An antibody Fv against a DUF306 domain-containing protein

Let us begin with the surface that the binder covered: a patch of strands and neighbouring loops on a DUF306 domain-containing protein from Rhodobacterales, where hydrophobic side chains lay among charged ones. The structures were all predicted, and every judgement of binding was drawn from them, with nothing measured.

The target sequence was: MKFLLASLAFALSLSACQKDETISGVSGPDDQWLLVRMNDVPVETPITLTFPETGRLAGQAPCNSYFGEQTAPLPWFETGAVGATRRACPEMELEGRYFKAFSEMSMIERKGDTLLLSNDSGGELEYRLQ

The starting antibody was: VH: QVQLVQSGAEVKKPGESVKVSCKASGYTFRMPLAHWVRQAPGQGLEWMGWILPFSGDAQYNEKFKGRVTITADKSTSTAYMELSSLRSEDTAVYYCARSAPTLDYWGQGTTVTVSS VL: DIQMTQSPSSLSASVGDRVTITCKASQNIDKYLAWYQQKPGKAPKLLISSNNKLQSGVPSRFSGSGSGTDFTLTISSLQPEDFATYFCQQAYSIPFTFGQGTKVEIK

The two are predicted to dock like this:
Amino acid sequence: MKFLLASLAFALSLSACQKDETISGVSGPDDQWLLVRMNDVPVETPITLTFPETGRLAGQAPCNSYFGEQTAPLPWFETGAVGATRRACPEMELEGRYFKAFSEMSMIERKGDTLLLSNDSGGELEYRLQ
Amino acid sequence: QVQLVQSGAEVKKPGESVKVSCKASGYTFRMPLAHWVRQAPGQGLEWMGWILPFSGDAQYNEKFKGRVTITADKSTSTAYMELSSLRSEDTAVYYCARSAPTLDYWGQGTTVTVSS
Amino acid sequence: DIQMTQSPSSLSASVGDRVTITCKASQNIDKYLAWYQQKPGKAPKLLISSNNKLQSGVPSRFSGSGSGTDFTLTISSLQPEDFATYFCQQAYSIPFTFGQGTKVEIK
Repeated sequence: MKFLLASLAFALSLSACQKDETISGVSGPDDQWLLVRMNDVPVETPITLTFPETGRLAGQAPCNSYFGEQTAPLPWFETGAVGATRRACPEMELEGRYFKAFSEMSMIERKGDTLLLSNDSGGELEYRLQ
Repeated sequence: QVQLVQSGAEVKKPGESVKVSCKASGYTFRMPLAHWVRQAPGQGLEWMGWILPFSGDAQYNEKFKGRVTITADKSTSTAYMELSSLRSEDTAVYYCARSAPTLDYWGQGTTVTVSS
Repeated sequence: DIQMTQSPSSLSASVGDRVTITCKASQNIDKYLAWYQQKPGKAPKLLISSNNKLQSGVPSRFSGSGSGTDFTLTISSLQPEDFATYFCQQAYSIPFTFGQGTKVEIK
């Protein structure tokens, strides 16, 4: 019994010393971001983005759930491979455009209830906090 | 192409302030991210701070915090760096630079000389 | 602050030589390292971003490698226009510190 308590206390102590340099340091696991604009075009179909833990992203695209890594320090945005479920639905064209735009983003900034992904080519993905 | 054009050379006395401008052109988007980097004569490069284009937040190297102010004017695509309480060791070339994630566009540099 | 240490501080080389410059970070910076070239009286020029991404217009004789804390810039066959000072910079966390520089001189 005493050794298990000591091990748990040691683990908790180590966690308390870390600083999160990624977006998850300013967007908690319960924050859900709803896409409202791709470049200059409003988006009506629900598309979401979340940062459920340090170094991770997840969300819902029009047809599929998606997930990946986001280990870049702020304000950099850089995903590795993005995994997704493989469902077809009527919004597959919009989903394709979303994933393409998403893969091209290089910066992420939060200001209040707005999250903006952007790149050097003028690409933008604007989200609102739910 | 992206161009960053800085204001001209300045000669200052200790205790004064200097404000260097950096005008960007060739962008079709929001005001670019602006870094400020300085280089003392014969020395290496020193990052001073930056201003983020969307949030407008400025972040500074703690070495200069309290003396440096970085601002931007979106209507003119111009970033500014003001360094106050100048000392002789602030004599340097001051560069503005832009891009994410690294500095791929640089201004021509602004020489600031601080002498009594 | 993350300290960036370059080696060597200077080197002498001939046209056609293979040149290697190293950069060591005081803590893990993943791949977030850049290399710059600076000639006297000029602003630095970005050569390589994110450890190994060659910038547009930079000759292919320049390459970067490494990760974590140890990084290398290689010039496979030195050209007359490559005699300059080279800086590494970490782009992981502010302040985005530079190495002290490596001066590449003609032998």

We will number residues sequentially along each chain, without an antibody numbering scheme. Binder residues carry the label VH or VL, and unlabelled residues belong to the target.

At the start, VH Phe54 lay across the strand residues Glu109, Lys111, Thr114 and Leu116. On one target loop, VH Trp50 and VH Leu52 met Pro75, and VH Pro101 met Trp76. Salt bridges tied the antibody to Glu78, Asp120 and Glu124. This design was our first lead, and each candidate was built from the current lead and compared with it.

1. The first candidate combined VH L52F, S55Y and R98Y, and it scored far below the starting design. VH Leu52 had rested against Pro75, VH Ser55 had hydrogen-bonded to Glu109 and Lys111, and VH Arg98 had paired with Asp120. With three new aromatic rings, the antibody could not be placed reliably on the target. Crowding was a plausible cause, though no single change could be blamed.

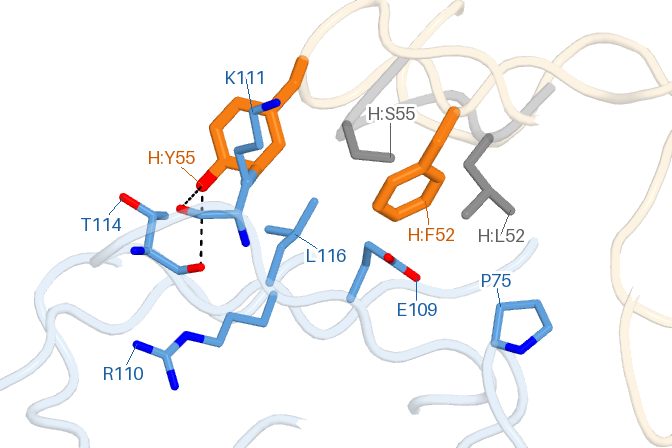
VH S55Y and L52F are shown near Pro75, Glu109 and Lys111, with old side chains in gray, new ones in orange and target residues in blue. In every panel, a dashed line is a polar contact in that particular model; the discussion ignores those that don't recur across predictions.

2. Next came VH L33V and L52F with VL D30R and Y32L, a combination expected to be a much weaker binder. VH Leu52 had contacted Pro75, and VL Tyr32 had covered Ala72 and Pro73, while the other two positions had only grazed the target. Again, no dependable pose emerged. Both candidates so far shared VH L52F, which made it a suspect without isolating it.

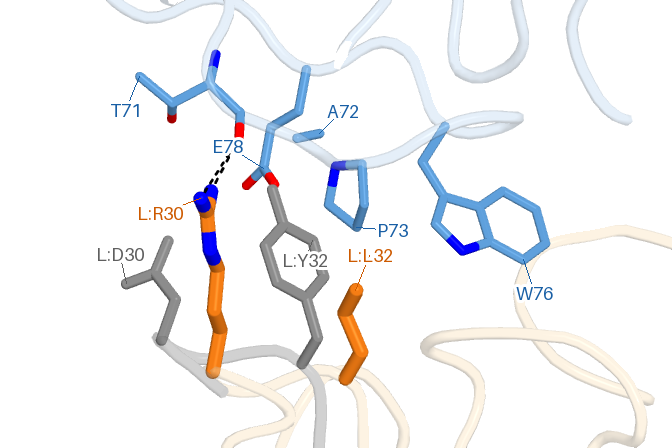
VL Y32L and D30R are shown with Thr71, Ala72, Pro73, Trp76 and Glu78.

3. With VH F29T, L33W and A100W plus VL Y92R, the candidate scored about level with the current lead, which stayed. VH Thr29 gave up the old ring's contacts with Asp120 through Gly122, VH Trp33 found no steady partner, and VH Arg98 lost its salt bridge. In exchange, VH Trp100 lay against Ser106 and Asp120, and VL Arg92 paired with Glu21 while still touching Pro73. Gains and losses may have cancelled.

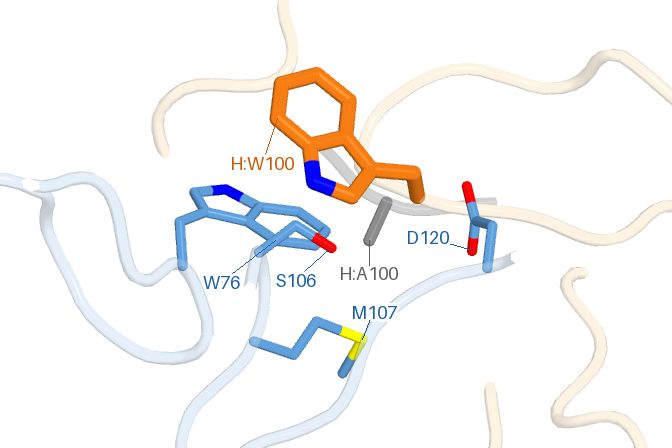
VH A100W is shown among Trp76, Ser106, Met107 and Asp120.

4. The single change VH P101M scored above the starting design and gave us a new lead. Like the proline, the methionine in this CDR-H3 position contacted Trp76. VL Tyr32 now reached that ring too, although VL Lys53 lost its salt bridge to Glu78. A longer side chain on a freer backbone may have let the antibody settle more closely around the tryptophan.

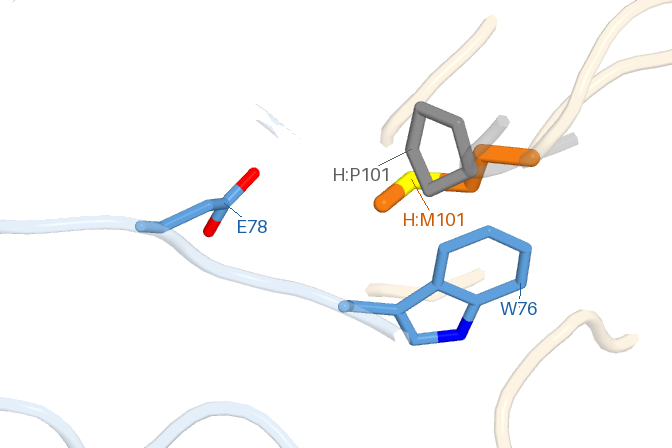
VH P101M is shown beside Trp76 and Glu78.

5. VH M31L made essentially no difference and was set aside. Neither methionine nor leucine at this CDR-H1 position held a lasting contact with the target, which fitted the neutral result.

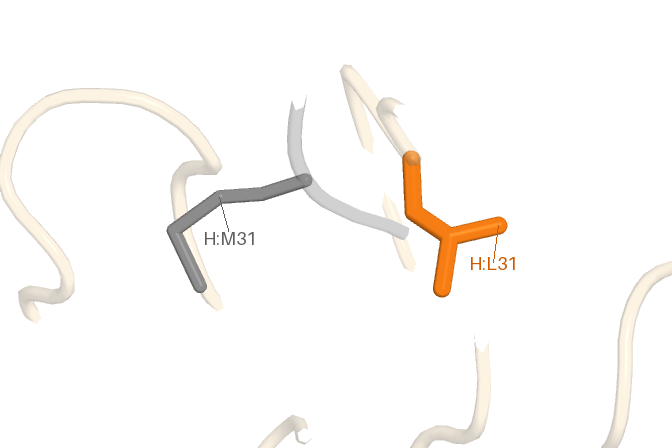
VH M31L is shown with the old binder laid onto the new pose and no target residue near enough to draw.

6. Together, VH T28R, A100K and M101R scored below the current lead. VH Arg28 found no stable partner. VH Ala100 had nestled against Trp76 and Met107, whereas the lysine lay against Asp120, and VH Arg101 traded the methionine's Trp76 contact for a salt bridge to Glu78. The pose shifted, and VH Trp50 and VL Tyr32 also left Trp76, although VH Leu33 reached it. The new charge pair perhaps could not repay the disturbance around that ring.

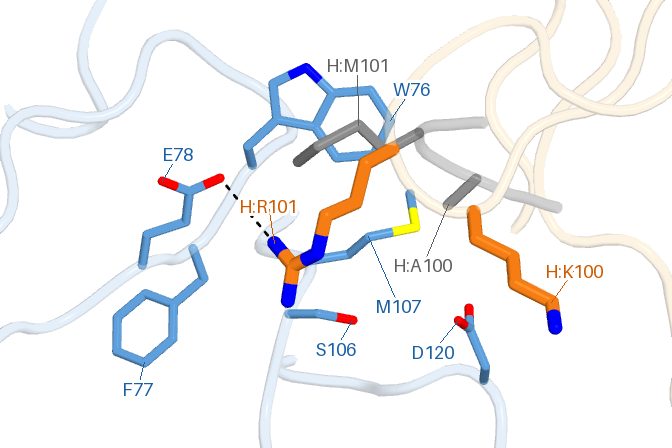
VH A100K and M101R are shown with Trp76, Glu78, Met107 and Asp120.

7. The candidate carrying VL N51A scored about the same as the current lead and was not kept. Neither side chain engaged the target. Notice that a hydrogen bond from VH Ser99 to Asp120 disappeared at no evident cost, which suggested that it contributed little.

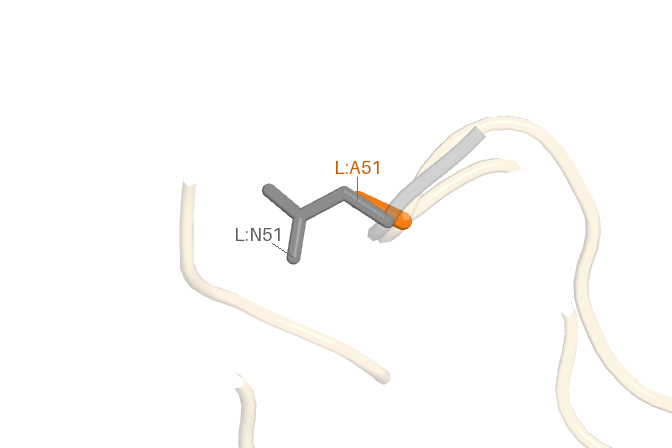
VL N51A is shown with no target residue close enough to draw.

8. VH F54R, joined by VL Y32Q and Y92E, was expected to give a far weaker binder. Three aromatic contacts were replaced at once: VH Phe54 on the strands, VL Tyr92 on Pro73, and VL Tyr32 on Ala72, Pro73 and Trp76, along with its hydrogen bond to Glu78. The resulting pose was too uncertain to read. Flexible polar side chains were probably poor substitutes for these rings, but their separate effects remained unknown.

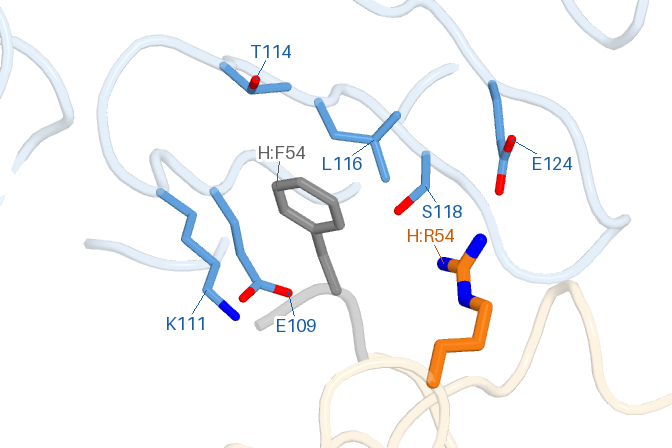
VH F54R is shown near Glu109, Lys111, Thr114 and Leu116, with the candidate laid onto the earlier design's pose.

9. On its own, VL Y32L scored far below the current lead. Leucine still reached Pro73, but it lost the tyrosine's contacts with Ala72 and Trp76 and had no hydroxyl to offer Glu78. The VH Ser99 hydrogen bond went too. Here we had an isolated change, and it suggested that hydrophobic bulk alone could not replace a ring with a hydrogen-bonding tip.

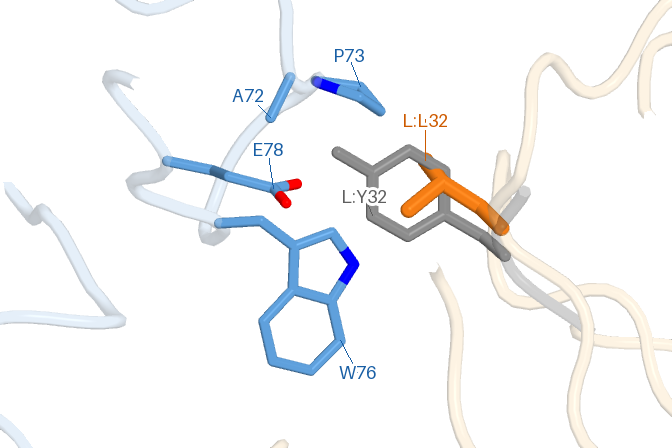
VL Y32L is shown against Ala72, Pro73, Trp76 and Glu78.

10. The VL Y92Q candidate was expected to be a weaker binder. Glutamine kept the Pro73 contact, but VH Ala100 and VL Tyr32 both parted from Trp76, and VH Ser99 lost its hydrogen bond, while VH Phe29 gained Gly122. The tyrosine may therefore have helped indirectly, by supporting the arrangement around Trp76.

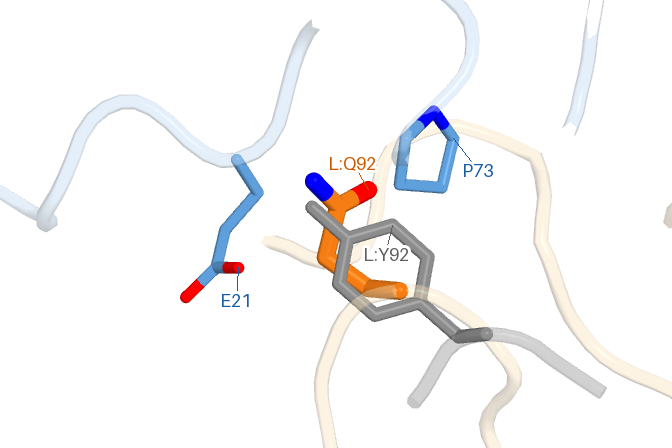
VL Y92Q is shown with Glu21 and Pro73.

11. Four VH changes, R30Y, W50G, L52H and A100L, together scored far below the current lead. VH Arg30 had paired with Glu124, and the other three residues had between them covered Pro75, Trp76 and Met107. No trustworthy complex was predicted afterward. Replacing tryptophan with glycine could have left a hollow, though the lost charge or either remaining change may also have mattered.

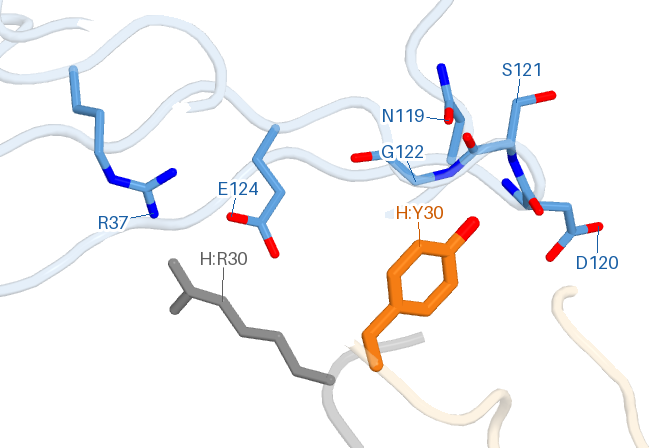
VH R30Y is shown near Arg37, Gly122 and Glu124, with the candidate laid onto the earlier design's pose.

12. The candidate with VH S55T, A100G and M101R was expected to be a stronger binder, and it became the current lead. VH Thr55 kept the hydrogen bonds to Glu109 and fitted more closely against it, losing the backbone bond to Lys111. VH Gly100 only brushed the target, while VH Arg101 both lay against Trp76 and paired with Glu78. Elsewhere, VH Phe29 gained Ser121 and Gly122, VL Lys31 lost Glu78, and VL Tyr32 left Ala72 and Pro73. Recall that the same arginine missed Trp76 in candidate 6. Having glycine next door instead of lysine may have let it serve both partners.

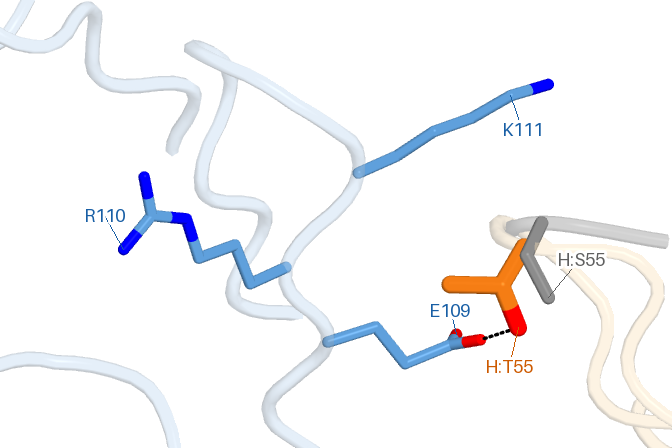
VH S55T is shown beside Glu109, Arg110 and Lys111.

13. VH P53T, T55N and R101V followed, and this candidate scored far below the current lead. The replaced residues had contacted Met107, Glu109, and Trp76 with Glu78, respectively, and the new complex could not be modelled with confidence. Valine could not form the salt bridge, but the two CDR-H2 changes may have shared the blame.

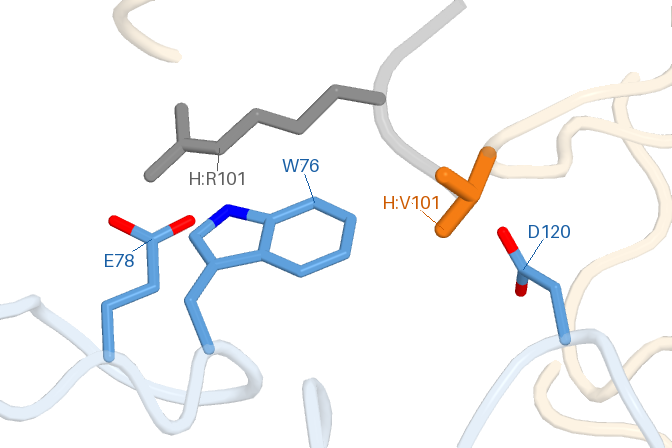
VH R101V is shown with Trp76, Glu78 and Asp120, the candidate being laid onto the earlier design's pose.

14. Combining VH M31L, L33I and S99G with VL D30N produced a candidate that scored above the current lead, so all four changes were carried forward. Where VH Leu33 had only skimmed Trp76 and Met107, isoleucine rested against both. The other three new residues made no persistent target contact. Isoleucine's different branching was the most visible explanation, although effects on loop shape could not be excluded.

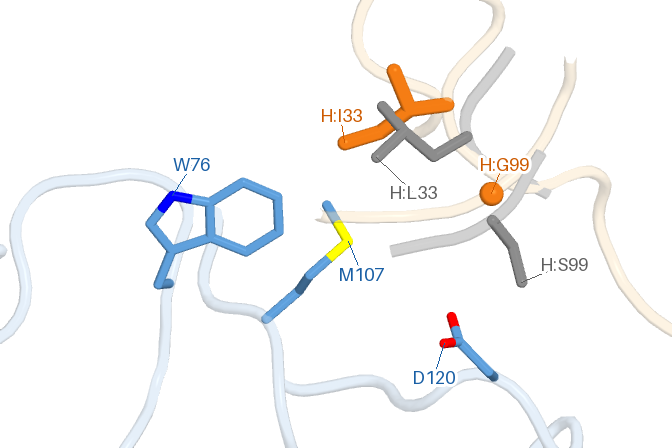
VH L33I and S99G are shown with Trp76, Met107 and Asp120.

15. VH R30K, P53L and D104I were expected to give a stronger binder, and they were kept. VH Asp104 had sat near the equally negative Asp120, and isoleucine replaced that likely repulsion with a direct contact. VH Lys30 paired with Asp40, where the arginine had used Glu124, and touched Gly122, though it lay near the positive Arg37. VH Leu53 lost the proline's contact with Met107. As the pose shifted, VH Leu31 reached Asp120, VH Pro32 reached Met107 and VH Leu52 reached Glu109, while VH Phe29 left its loop contacts and VH Phe54 lost a backbone hydrogen bond. Charge relief and the new fit may both have helped.

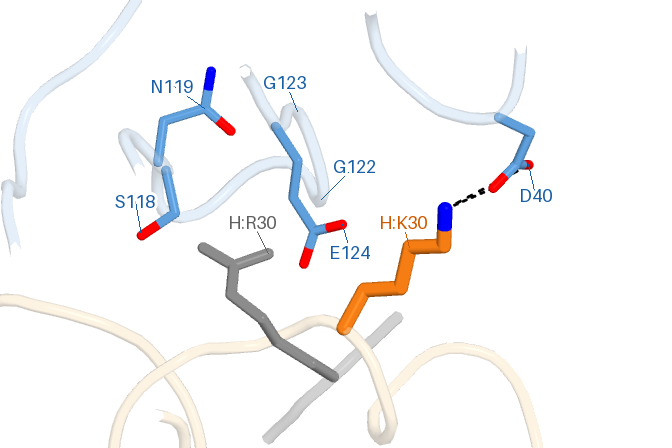
VH R30K is shown with Asp40, Gly122 and Glu124.

Candidate 15 was the best design overall, scoring far above the start with a confidently predicted interface. It carried VH R30K, M31L, L33I, P53L, S55T, S99G, A100G, P101R and D104I, along with VL D30N.

Its sequence was: VH: QVQLVQSGAEVKKPGESVKVSCKASGYTFKLPIAHWVRQAPGQGLEWMGWILLFTGDAQYNEKFKGRVTITADKSTSTAYMELSSLRSEDTAVYYCARGGRTLIYWGQGTTVTVSS VL: DIQMTQSPSSLSASVGDRVTITCKASQNINKYLAWYQQKPGKAPKLLISSNNKLQSGVPSRFSGSGSGTDFTLTISSLQPEDFATYFCQQAYSIPFTFGQGTKVEIK

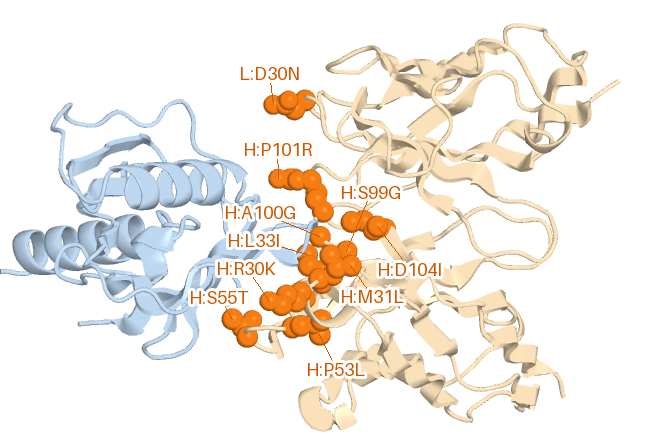
The whole final complex is shown with the target in pale blue, the binder in pale orange and side chains that differ from the start as orange spheres.

So what did this target want from a binder? The predictions favored a close hydrophobic enclosure of Pro75, Trp76 and Met107, supplied by VH Pro32, VH Ile33, VH Trp50, VH Leu52 and VL Phe96. At Glu78, they favored a hydrogen-bonding tyrosine at VL 32 and an arginine at VH 101 that also reached Trp76, with glycine beside it. On the strands, the best design kept a ring at VH 54 and a small hydroxyl side chain at VH 55 for Glu109. It offered a positive charge at VH 30 to a nearby acid, and an uncharged side chain at VH 104 to Asp120.

The clearest things to avoid were leucine at VL 32 and, less severely, glutamine at VL 92, since each was tested alone. More tentatively, the predictions disfavored combinations that crowded VH 52 and 55 with rings, removed the aromatics at VH 50 or 54, or gained a salt bridge at the expense of the fit around Trp76.